A binder for this site on the CdiI immunity protein domain-containing protein from Pantoea faced a problem of mixed chemistry. Aromatic and aliphatic side chains, which favor burial, lay among carboxylates, amides and exposed backbone, which are costly to bury without a polar partner. The binder was an antibody Fv, numbered here sequentially along each chain.

Target sequence: MQKFHFLDQLIFGYFNQDADIINDGEDTIEGIVRLFKKSAPDWMLNDLVEEVDDFISAYDGNVEKEFRKRYGFDFAPELWETTAHEFLMTVRQISSEK

Starting design: VH: QVQLVQSGAEVKKPGSSVKVSCKASGGTLSYSYISWVRQAPGQGLEWMGWININYGDTNYAQKFQGRVIITADESSNTAYMELNSLKSEDTAVYYCAKNDLVRRGEGKYQYSSYFGIWGQGTMVTVSS VL: DIVLTQTPLSLPVSLGDQASISCRSSQSLLDFFGFNYLHWYLQKPGQSPKLLIYKTSNRASGVPDRFSGSGSGTDFTLKISRVEAEDLGVYFCSQRDYRALFTFGAGTKLELK

Co-folded model of the target and the binder:
């Protein structure tokens, strides 16, 4: 099932333990998301925003638990002093910027 | 430096339940996943489920769904595995195991997908 | 669920032999960057399992360089260039899938002839 295709690419590609190879030393969530944005065309960023909205609506009331289940061994928000919801809103905001 | 110390061996009758404890020493279980893995005599390793210590949520292997309950008490630094409706086939050594915290350069961490720290095991024997 | 199939189940050796153990997964373990998340454990007699190799080819701390791992996708191999007495035991491969479910291979017992 390839629901959340671009969210998967962001998290598995840029946030996993091997991501230092590609992140140019970026060590903040915002910095890493901006690196992803730099390589993505506008249509992909628009799809990513839609996937964030779909994730939040699909798992209403369970966003934190379902995020941990899918991504938690690649990106654990508690280890970055944030939450899944806060992370997703940051992704949404940065991906929506002009 | 964290060590996992499990409760002692148990002998149980079919139809009963067992609850095995797994206590961390030399550190905290905060920011941990704890899995339970069993090994029947002469057999391989079988993953049963995990608990996220911070949030209390669990994930179970389908085979054990409905019979296993994994819990934790963060204040006592202890995880528990309860297996209900025991059968002779449940005779096994039960291990707790912890995923490592791996430093992702720049002072950030993530959980490993492997188990770097294992308890000593708890033998549970189910016999009439 | 992903099934890991190990061969052989028993591997009799003499000390100093090269040993080779296979693990095949029912689905590809390849990630977005071409890394494979297959791990190996050694369980010596009477002991808990210990991590030996992580992410296909990385030796855990304290593991001698006579141990090497390789493979990609569905086919993985653990090799011991010269078996020593402390290498005897049961070797398990392991993986975690996208649903955070863990599975183990059935094990390969490395034992003296």
């Amino acid at each position: 099932m390839q629901k959340f295709h671009f969210l998967d690419q962001l998290i598995f590609g840029y946030f996993n333990q091997d991501a230092d190879i590609i992140n140019d030393g970026e060590d903040t969530i915002e910095g890493i998301v901006r690196l992803f944005k730099k390589s993505a065309p506008d249509w992909m960023l628009n799809d990513l925003v839609e996937e964030v909205d779909d994730f939040i609506s699909a798992y209403d009331g369970n966003v934190e638990k379902e995020f941990r289940k899918r991504y938690g061994f690649d990106f654990a928000p508690e280890l970055w002093e944030t939450t899944a919801h806060e992370f997703l809103m940051t992704v949404r905001q940065i991906s929506s910027e002009k | 430096q964290v060590q996992l110390v499990q409760s002692g061996a148990e002998v149980k009758k079919p139809g009963s339940s067992v609850k095995v404890s797994c206590k961390a020493s030399g550190g905290t279980l905060s920011y941990s996943y704890i899995s339970w893995v069993r090994q029947a005599p002469g057999q391989g390793l079988e993953w049963m489920g995990w608990i996220n210590i911070n949030y209390g949520d669990t994930n179970y292997a389908q085979k054990f769904q409905g019979r296993v309950i994994i819990t934790a008490d963060e204040s006592s630094n202890t995880a528990y595995m309860e297996l209900n409706s025991l059968k002779s086939e449940d005779t096994a050594v039960y291990y707790c195991a912890k995923n490592d915290l791996v430093r992702r350069g720049e002072g950030k961490y993530q959980y490993s997908s492997y188990f770097g720290i294992w308890g000593q095991g708890t033998m549970v024997t189910v016999s009439s | 669920d992903i099934v890991l199939t190990q061969t052989p189940l028993s591997l009799p050796v003499s000390l100093g032999d090269q040993a080779s153990i296979s693990c095949r997964s029912s689905q590809s373990l390849l990630d977005f960057f071409g890394f494979n998340y297959l791990h190996w454990y050694l369980q010596k007699p009477g002991q808990s399992p210990k991590l030996l190799i992580y992410k296909t080819s990385n030796r855990a701390s304290g593991v001698p360089d006579r141990f090497s791992g390789s493979g990609s996708g569905t086919d993985f191999t653990l090799k011991i260039s010269r078996v020593e007495a402390e290498d005897l035991g049961v070797y398990f491969c392991s993986q975690r899938d996208y649903r955070a479910l863990f599975t183990f291979g059935a094990g390969t017992k490395l034992e003296l002839k």

All structures and outcomes below were computed by a structure prediction model, and none was tested by experiment.

In the starting complex, both antibody chains surrounded target F73, while the long CDR-H3 loop reached target L79, W80 and the segment around Q17. Salt bridges joined heavy-chain D57 to target R68, light-chain K55 to target D18, and light-chain R96 to target D74. Each variant was made from the best design so far and compared with it.

The first variant carried heavy-chain D57T in CDR-H2, and predicted affinity decreased. The aspartate had paired with target R68 and rested against target K65, whereas the neutral threonine made no lasting contact. Losing a negative charge beside this basic patch probably explained the decline, and the aspartate was kept.

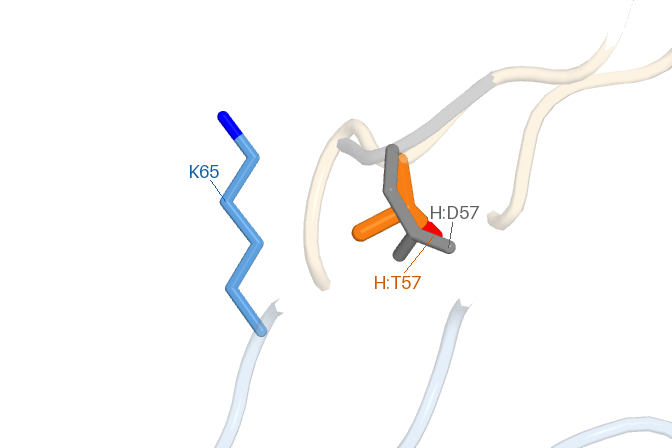
Heavy-chain D57T near target K65, with the old binder laid onto the new pose; the old side chain is gray, the new one orange and the target blue. Throughout, dashed lines are the polar contacts of just the one model drawn; the text counts only contacts that most of the models share.

Heavy-chain N54S and E106P, combined with light-chain F35I, left predicted affinity about the same. None of the original side chains had much contact with the target. The new isoleucine reached target D18, and CDR-H3 gained some backbone hydrogen bonds while giving up other contacts. With no net benefit, the starting design remained in place.

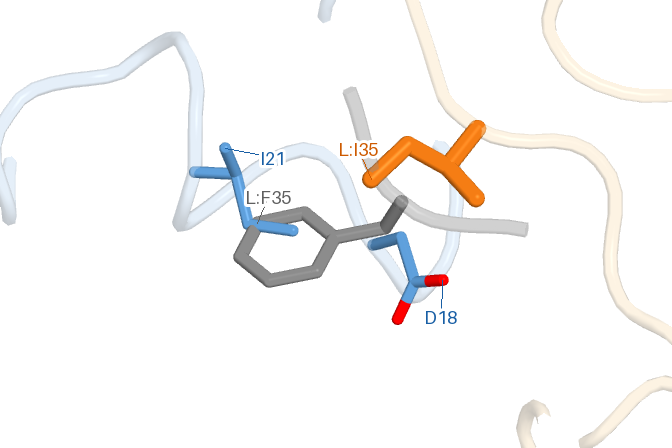
Light-chain F35I beside target D18 and I21, with the old binder laid onto the new pose.

Next came heavy-chain Y55K and S112P with light-chain K55H, which were predicted to destabilize the complex severely. Previously, the tyrosine had lain against target R68 and E78, and the light-chain lysine had paired with target D18. The variant could not be placed reliably on the target, so its new contacts were unknown and no single mutation could be blamed.

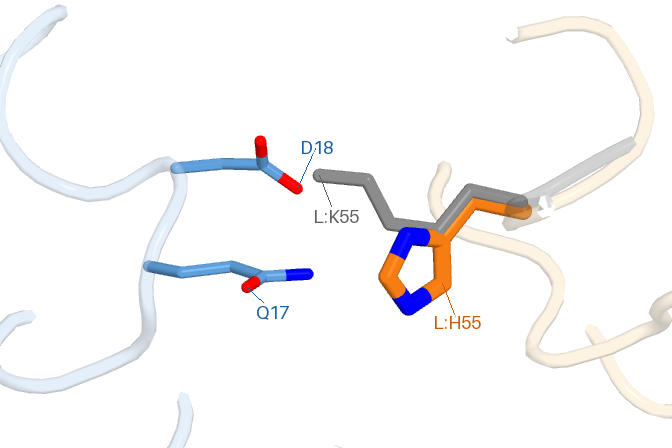
Light-chain K55H near target Q17 and D18, with the variant laid onto the earlier design's pose.

With heavy-chain V102I and R104V and light-chain A100P, predicted affinity increased. The CDR-H3 arginine had hydrogen-bonded to the backbone of target Y14, F15 and N16; the smaller valine kept only the contact with target W80. Heavy-chain Q110 now bonded to the backbone of target F15 and N16, and heavy-chain Y109 paired backbone to backbone with target L79. The isoleucine grazed target Q17 and the proline met target F73, much as their predecessors had. A better-seated CDR-H3 was a plausible explanation, although the individual effects were not separated. All three mutations were carried forward.

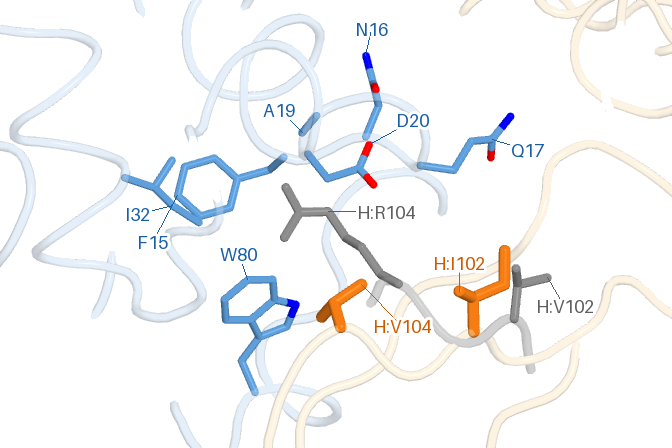
Heavy-chain R104V and V102I among target residues including F15, N16, Q17 and W80.

Heavy-chain Y33M and Y109F, together with light-chain P100L, decreased predicted affinity sharply. The methionine and leucine still touched target F73, and the phenylalanine preserved the packing and backbone pairing with target L79. Other contacts even appeared, so the modelled interface did not explain the loss. The variant was dropped.

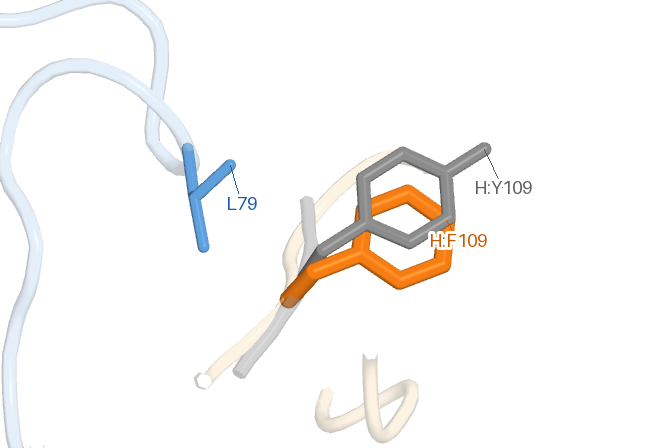
Heavy-chain Y109F beside target L79.

The single CDR-H3 mutation heavy-chain S113D was predicted to stabilize the complex. Serine had hydrogen-bonded to target Q17 through both its backbone and its side chain. Aspartate kept a side-chain bond and also reached target F73, while heavy-chain W50 settled against that ring and heavy-chain Q110 gained a hydrogen bond to target W80. These additions apparently outweighed lost light-chain contacts with target F12 and F73, and the variant became the best design so far.

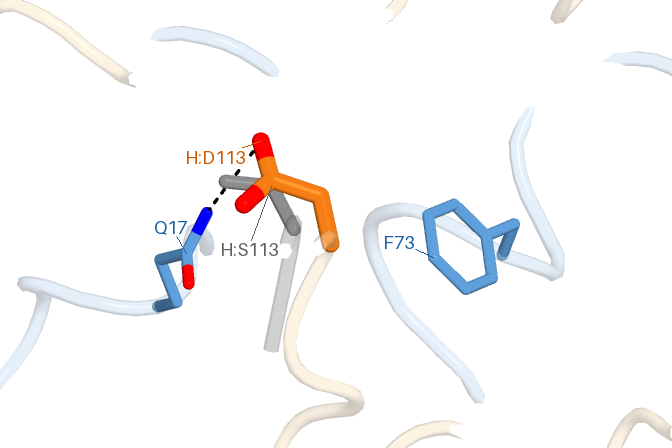
Heavy-chain S113D with target Q17 and F73.

Predicted affinity decreased when heavy-chain K108R was introduced alone. Arginine, like lysine, lay against target W80, but the neighboring heavy-chain Y109 and Q110 lost their hydrogen bonds to that tryptophan. The broader guanidinium group may have disturbed the fit of the loop even though the charge was conserved. Lysine was retained.

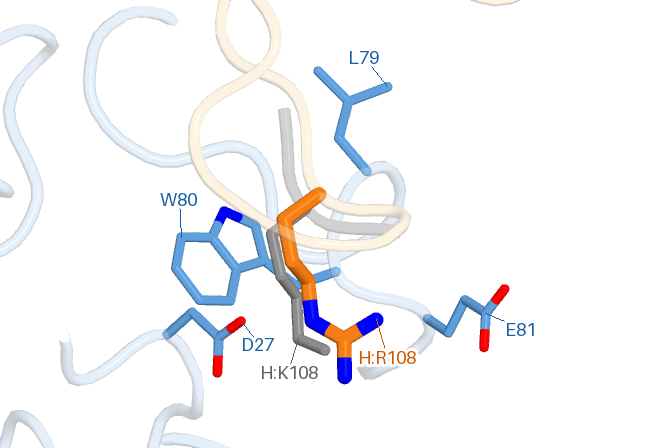
Heavy-chain K108R near target D27, L79, W80 and E81.

A variant combining heavy-chain Y31I and N99D with light-chain Y37L was predicted to destabilize the complex greatly. The light-chain tyrosine in CDR-L1 had covered target Q17 and D18 and hydrogen-bonded to the latter; leucine, shorter and without a hydroxyl, only brushed target Q17. The isoleucine kept target L79 but lost target E78, and the aspartate no longer held target F73, perhaps because a charge suited that nonpolar face poorly. Any of these losses could have contributed, and none of the mutations was kept.

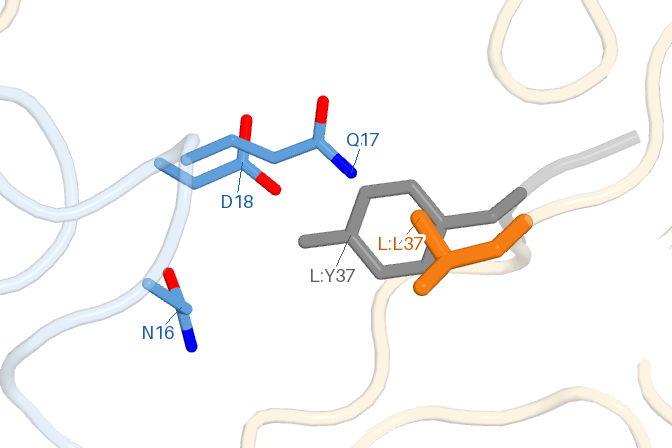
Light-chain Y37L beside target N16, Q17 and D18.

Heavy-chain L101S, V104Y and K108V, all in CDR-H3, brought a large decrease in predicted affinity. The original valine and lysine had both leaned on target W80. The new tyrosine engaged target Q17 instead, and the new valine scarcely reached the tryptophan. Serine still met target L79 but offered less nonpolar surface, and heavy-chain Y109 lost its backbone pairing there. Poorer coverage of this hydrophobic patch was a likely cause, and the variant was set aside.

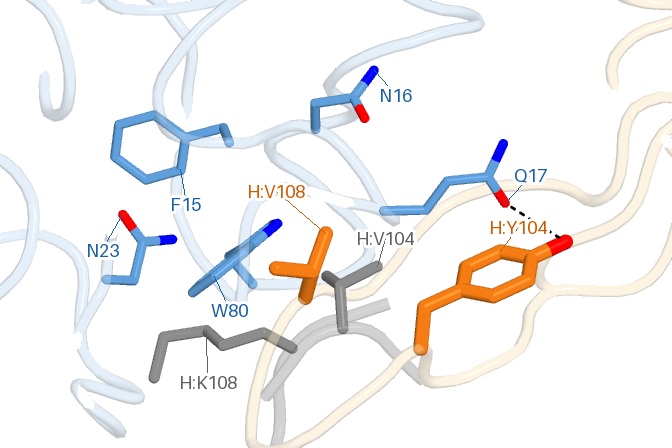
Heavy-chain K108V and V104Y near target F15, N16, Q17, N23 and W80, with the old binder laid onto the new pose.

For heavy-chain Y55Q, K108R and Q110I, predicted affinity also decreased steeply. Isoleucine could not reproduce the glutamine's hydrogen bonds to target W80 and the backbone of target F15 and N16. In CDR-H2, the new glutamine kept target R68 but lost target E78, while the CDR-H3 arginine added a bond to the backbone of target D27. Leaving polar groups without partners was plausibly costly, but the arginine had been unfavorable alone, so the blame could not be assigned to one mutation. All were discarded.

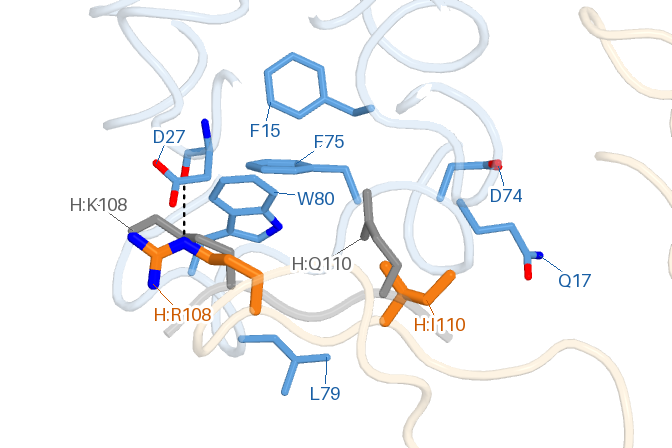
Heavy-chain Q110I and K108R among target residues including F15, Q17, D27 and W80.

Light-chain F35N, in CDR-L1, made little difference to predicted affinity. Phenylalanine had rested on target D18 and I22, which asparagine only skimmed. The ring's contacts therefore seemed dispensable, but the mutation was not adopted at this step.

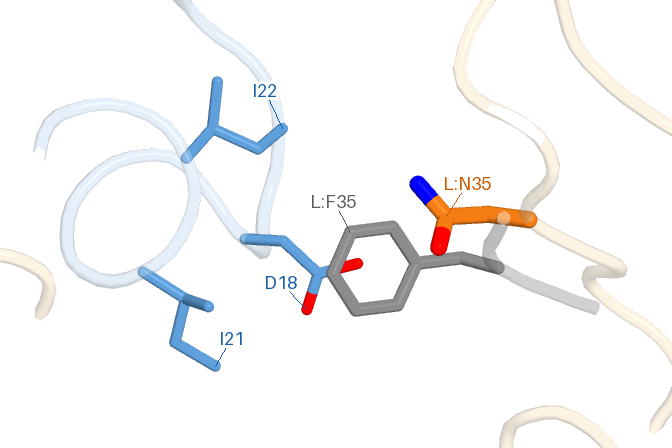
Light-chain F35N beside target D18, I21 and I22.

Heavy-chain Y33F and D113S with light-chain F33L were predicted to destabilize the complex. The new phenylalanine maintained contact with target F73, but the restored serine did not, and the bond between heavy-chain Q110 and target W80 disappeared. Leucine kept target G13 and I22 while losing target Y14. Reversing an earlier favorable mutation probably accounted for part of the decline, and the best design so far was unchanged.

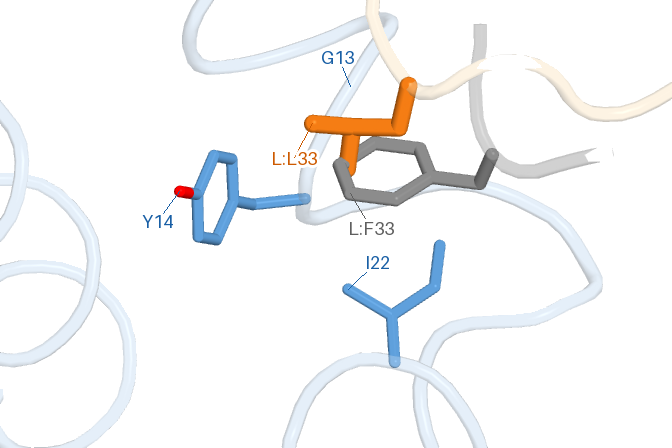
Light-chain F33L with target G13, Y14 and I22.

When heavy-chain N99F was combined with light-chain F33Y and K55H, predicted affinity decreased greatly. The new phenylalanine still met target F73. The tyrosine left target Y14 and I22 and bonded to the backbone of target D8 and Q9, while histidine replaced the salt bridge to target D18 with hydrogen bonds to target Q17 and D18. The new bonds may have been poor compensation for the charge pair and the earlier packing. This variant was also dropped.

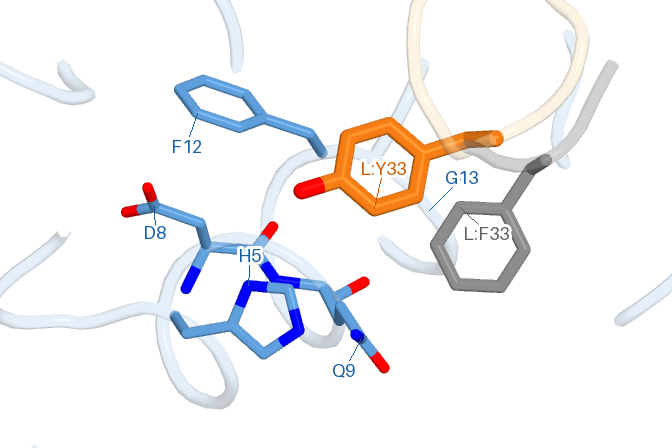
Light-chain F33Y near target H5, D8, Q9, F12 and G13, with the old binder laid onto the new pose.

Heavy-chain I102V and K108R, along with light-chain Y37N, were predicted to be strongly destabilizing. Valine and asparagine both fell short of their predecessors' packing against target Q17, and the tyrosine's hydrogen bond to target D18 vanished. As with leucine at that light-chain position, light-chain D31 came close to target D18, suggesting repulsion between carboxylates. The arginine, still against target W80, may have added its own penalty. None was carried forward.

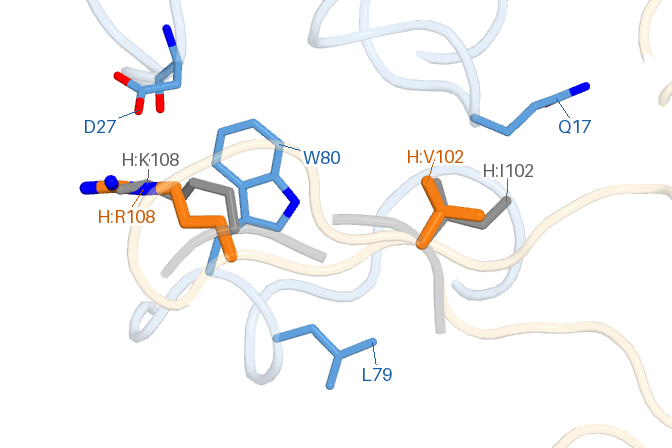
Heavy-chain K108R and I102V with target Q17, D27, L79 and W80.

Pairing heavy-chain Q110N with light-chain F35N increased predicted affinity. The heavy-chain asparagine, shorter than glutamine by a methylene group, preserved the hydrogen bonds to target W80 and the backbone of target F15 and N16. Nearby, heavy-chain V104 gained contact with target Q17, and heavy-chain Y111 with target A76. The light-chain asparagine only grazed target D18. Because that mutation had been neutral alone, the gain probably came from the shorter CDR-H3 amide, which may have let the loop sit closer. Both mutations were kept.

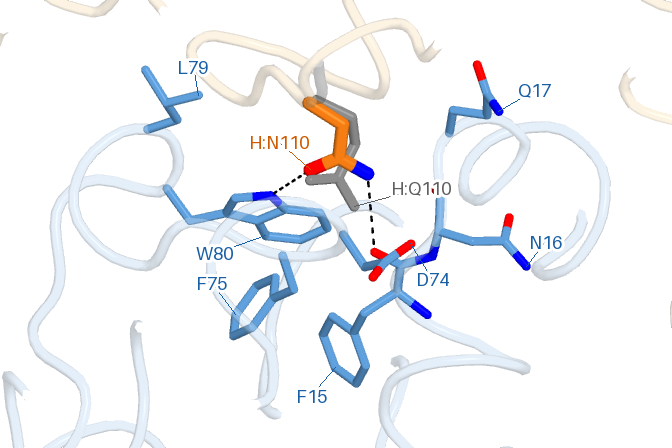
Heavy-chain Q110N among target residues including F15, N16, Q17 and W80.

The combination of heavy-chain W50S and N99Y with light-chain R96V was predicted to destabilize the complex. All three positions had bordered target F73. Tyrosine and valine still touched it, but serine did not, and valine could not maintain the CDR-L3 salt bridge to target D74. Either loss offered a reasonable explanation, and the original residues stayed.

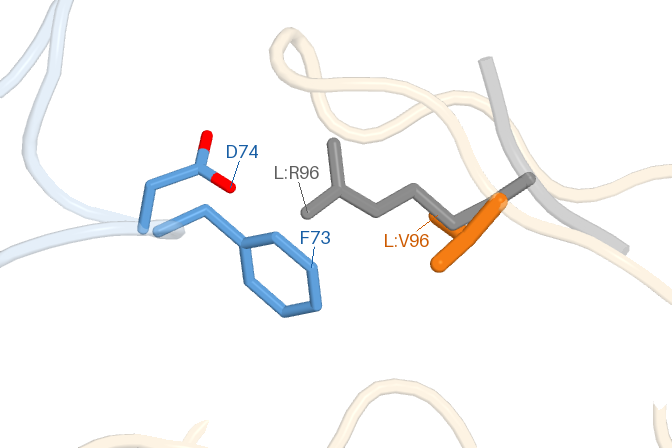
Light-chain R96V beside target F73 and D74.

Heavy-chain R103Y and G107L decreased predicted affinity by a wide margin. Direct contacts explained little: the arginine had only brushed target D20, the tyrosine found no stable partner, and leucine, like glycine, just reached target L79 and E81. However, heavy-chain E106 lost its backbone bond to target D27, and heavy-chain V104 left target Q17. The shape of CDR-H3 may have depended on glycine's flexibility, although that was not tested alone. The variant was rejected.

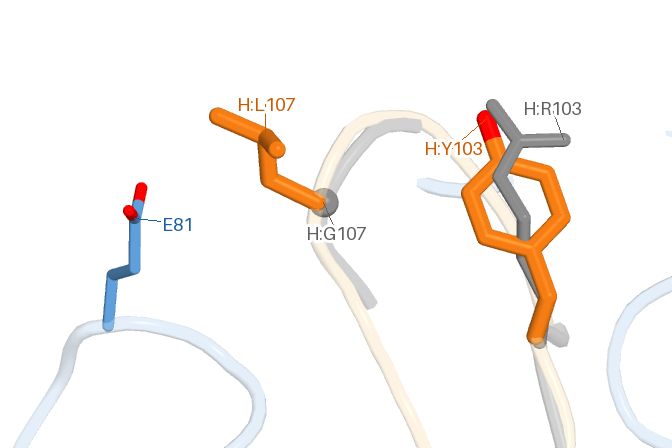
Heavy-chain G107L and R103Y with target E81.

The best design overall thus carried heavy-chain V102I, R104V, Q110N and S113D, with light-chain F35N and A100P. Its predicted affinity was far higher than that of the starting design, and its interface was modelled with confidence.

Final design: VH: QVQLVQSGAEVKKPGSSVKVSCKASGGTLSYSYISWVRQAPGQGLEWMGWININYGDTNYAQKFQGRVIITADESSNTAYMELNSLKSEDTAVYYCAKNDLIRVGEGKYNYSDYFGIWGQGTMVTVSS VL: DIVLTQTPLSLPVSLGDQASISCRSSQSLLDFFGNNYLHWYLQKPGQSPKLLIYKTSNRASGVPDRFSGSGSGTDFTLKISRVEAEDLGVYFCSQRDYRPLFTFGAGTKLELK

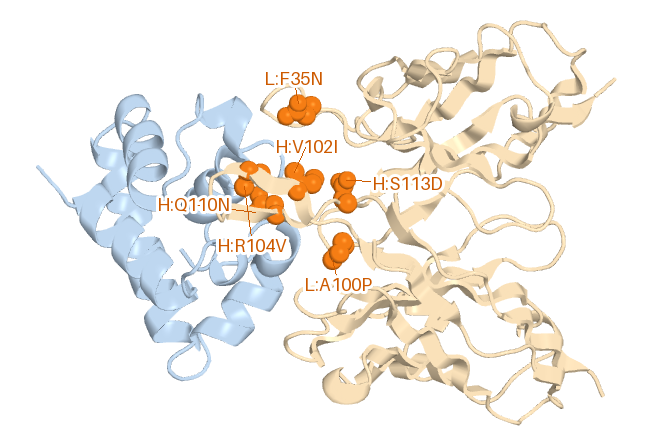
The final complex, with the target pale blue, the binder pale orange and side chains that differ from the start shown as orange spheres.

Taken together, the predictions favored a binder that covered two hydrophobic patches while satisfying the polar groups beside them. Target F73 was enclosed by aromatic heavy-chain Y33, W50 and Y111 and light-chain F102, with heavy-chain N99 and D113 alongside. Target L79 and W80 were met by the nonpolar surfaces of heavy-chain Y31, L101, V104, K108 and Y109. The target segment from F15 to D18 called for well-placed hydrogen-bonding groups: a short amide at heavy-chain 110, aspartate at heavy-chain 113 and tyrosine at light-chain 37. Heavy-chain D57 and light-chain K55 and R96 supplied opposite charges for target R68, D18 and D74, respectively, although only the first was tested alone.

Light-chain 35 tolerated both polar and nonpolar side chains. Elsewhere, the predictions argued against arginine at heavy-chain 108 and against variants that removed salt bridges, stripped hydrogen-bonding groups or combined bulky replacements at heavy-chain 103 and 107. Added contacts alone did not ensure higher predicted affinity; the favored designs kept the target's backbone hydrogen-bonded, using compact side chains at heavy-chain 104 and 110.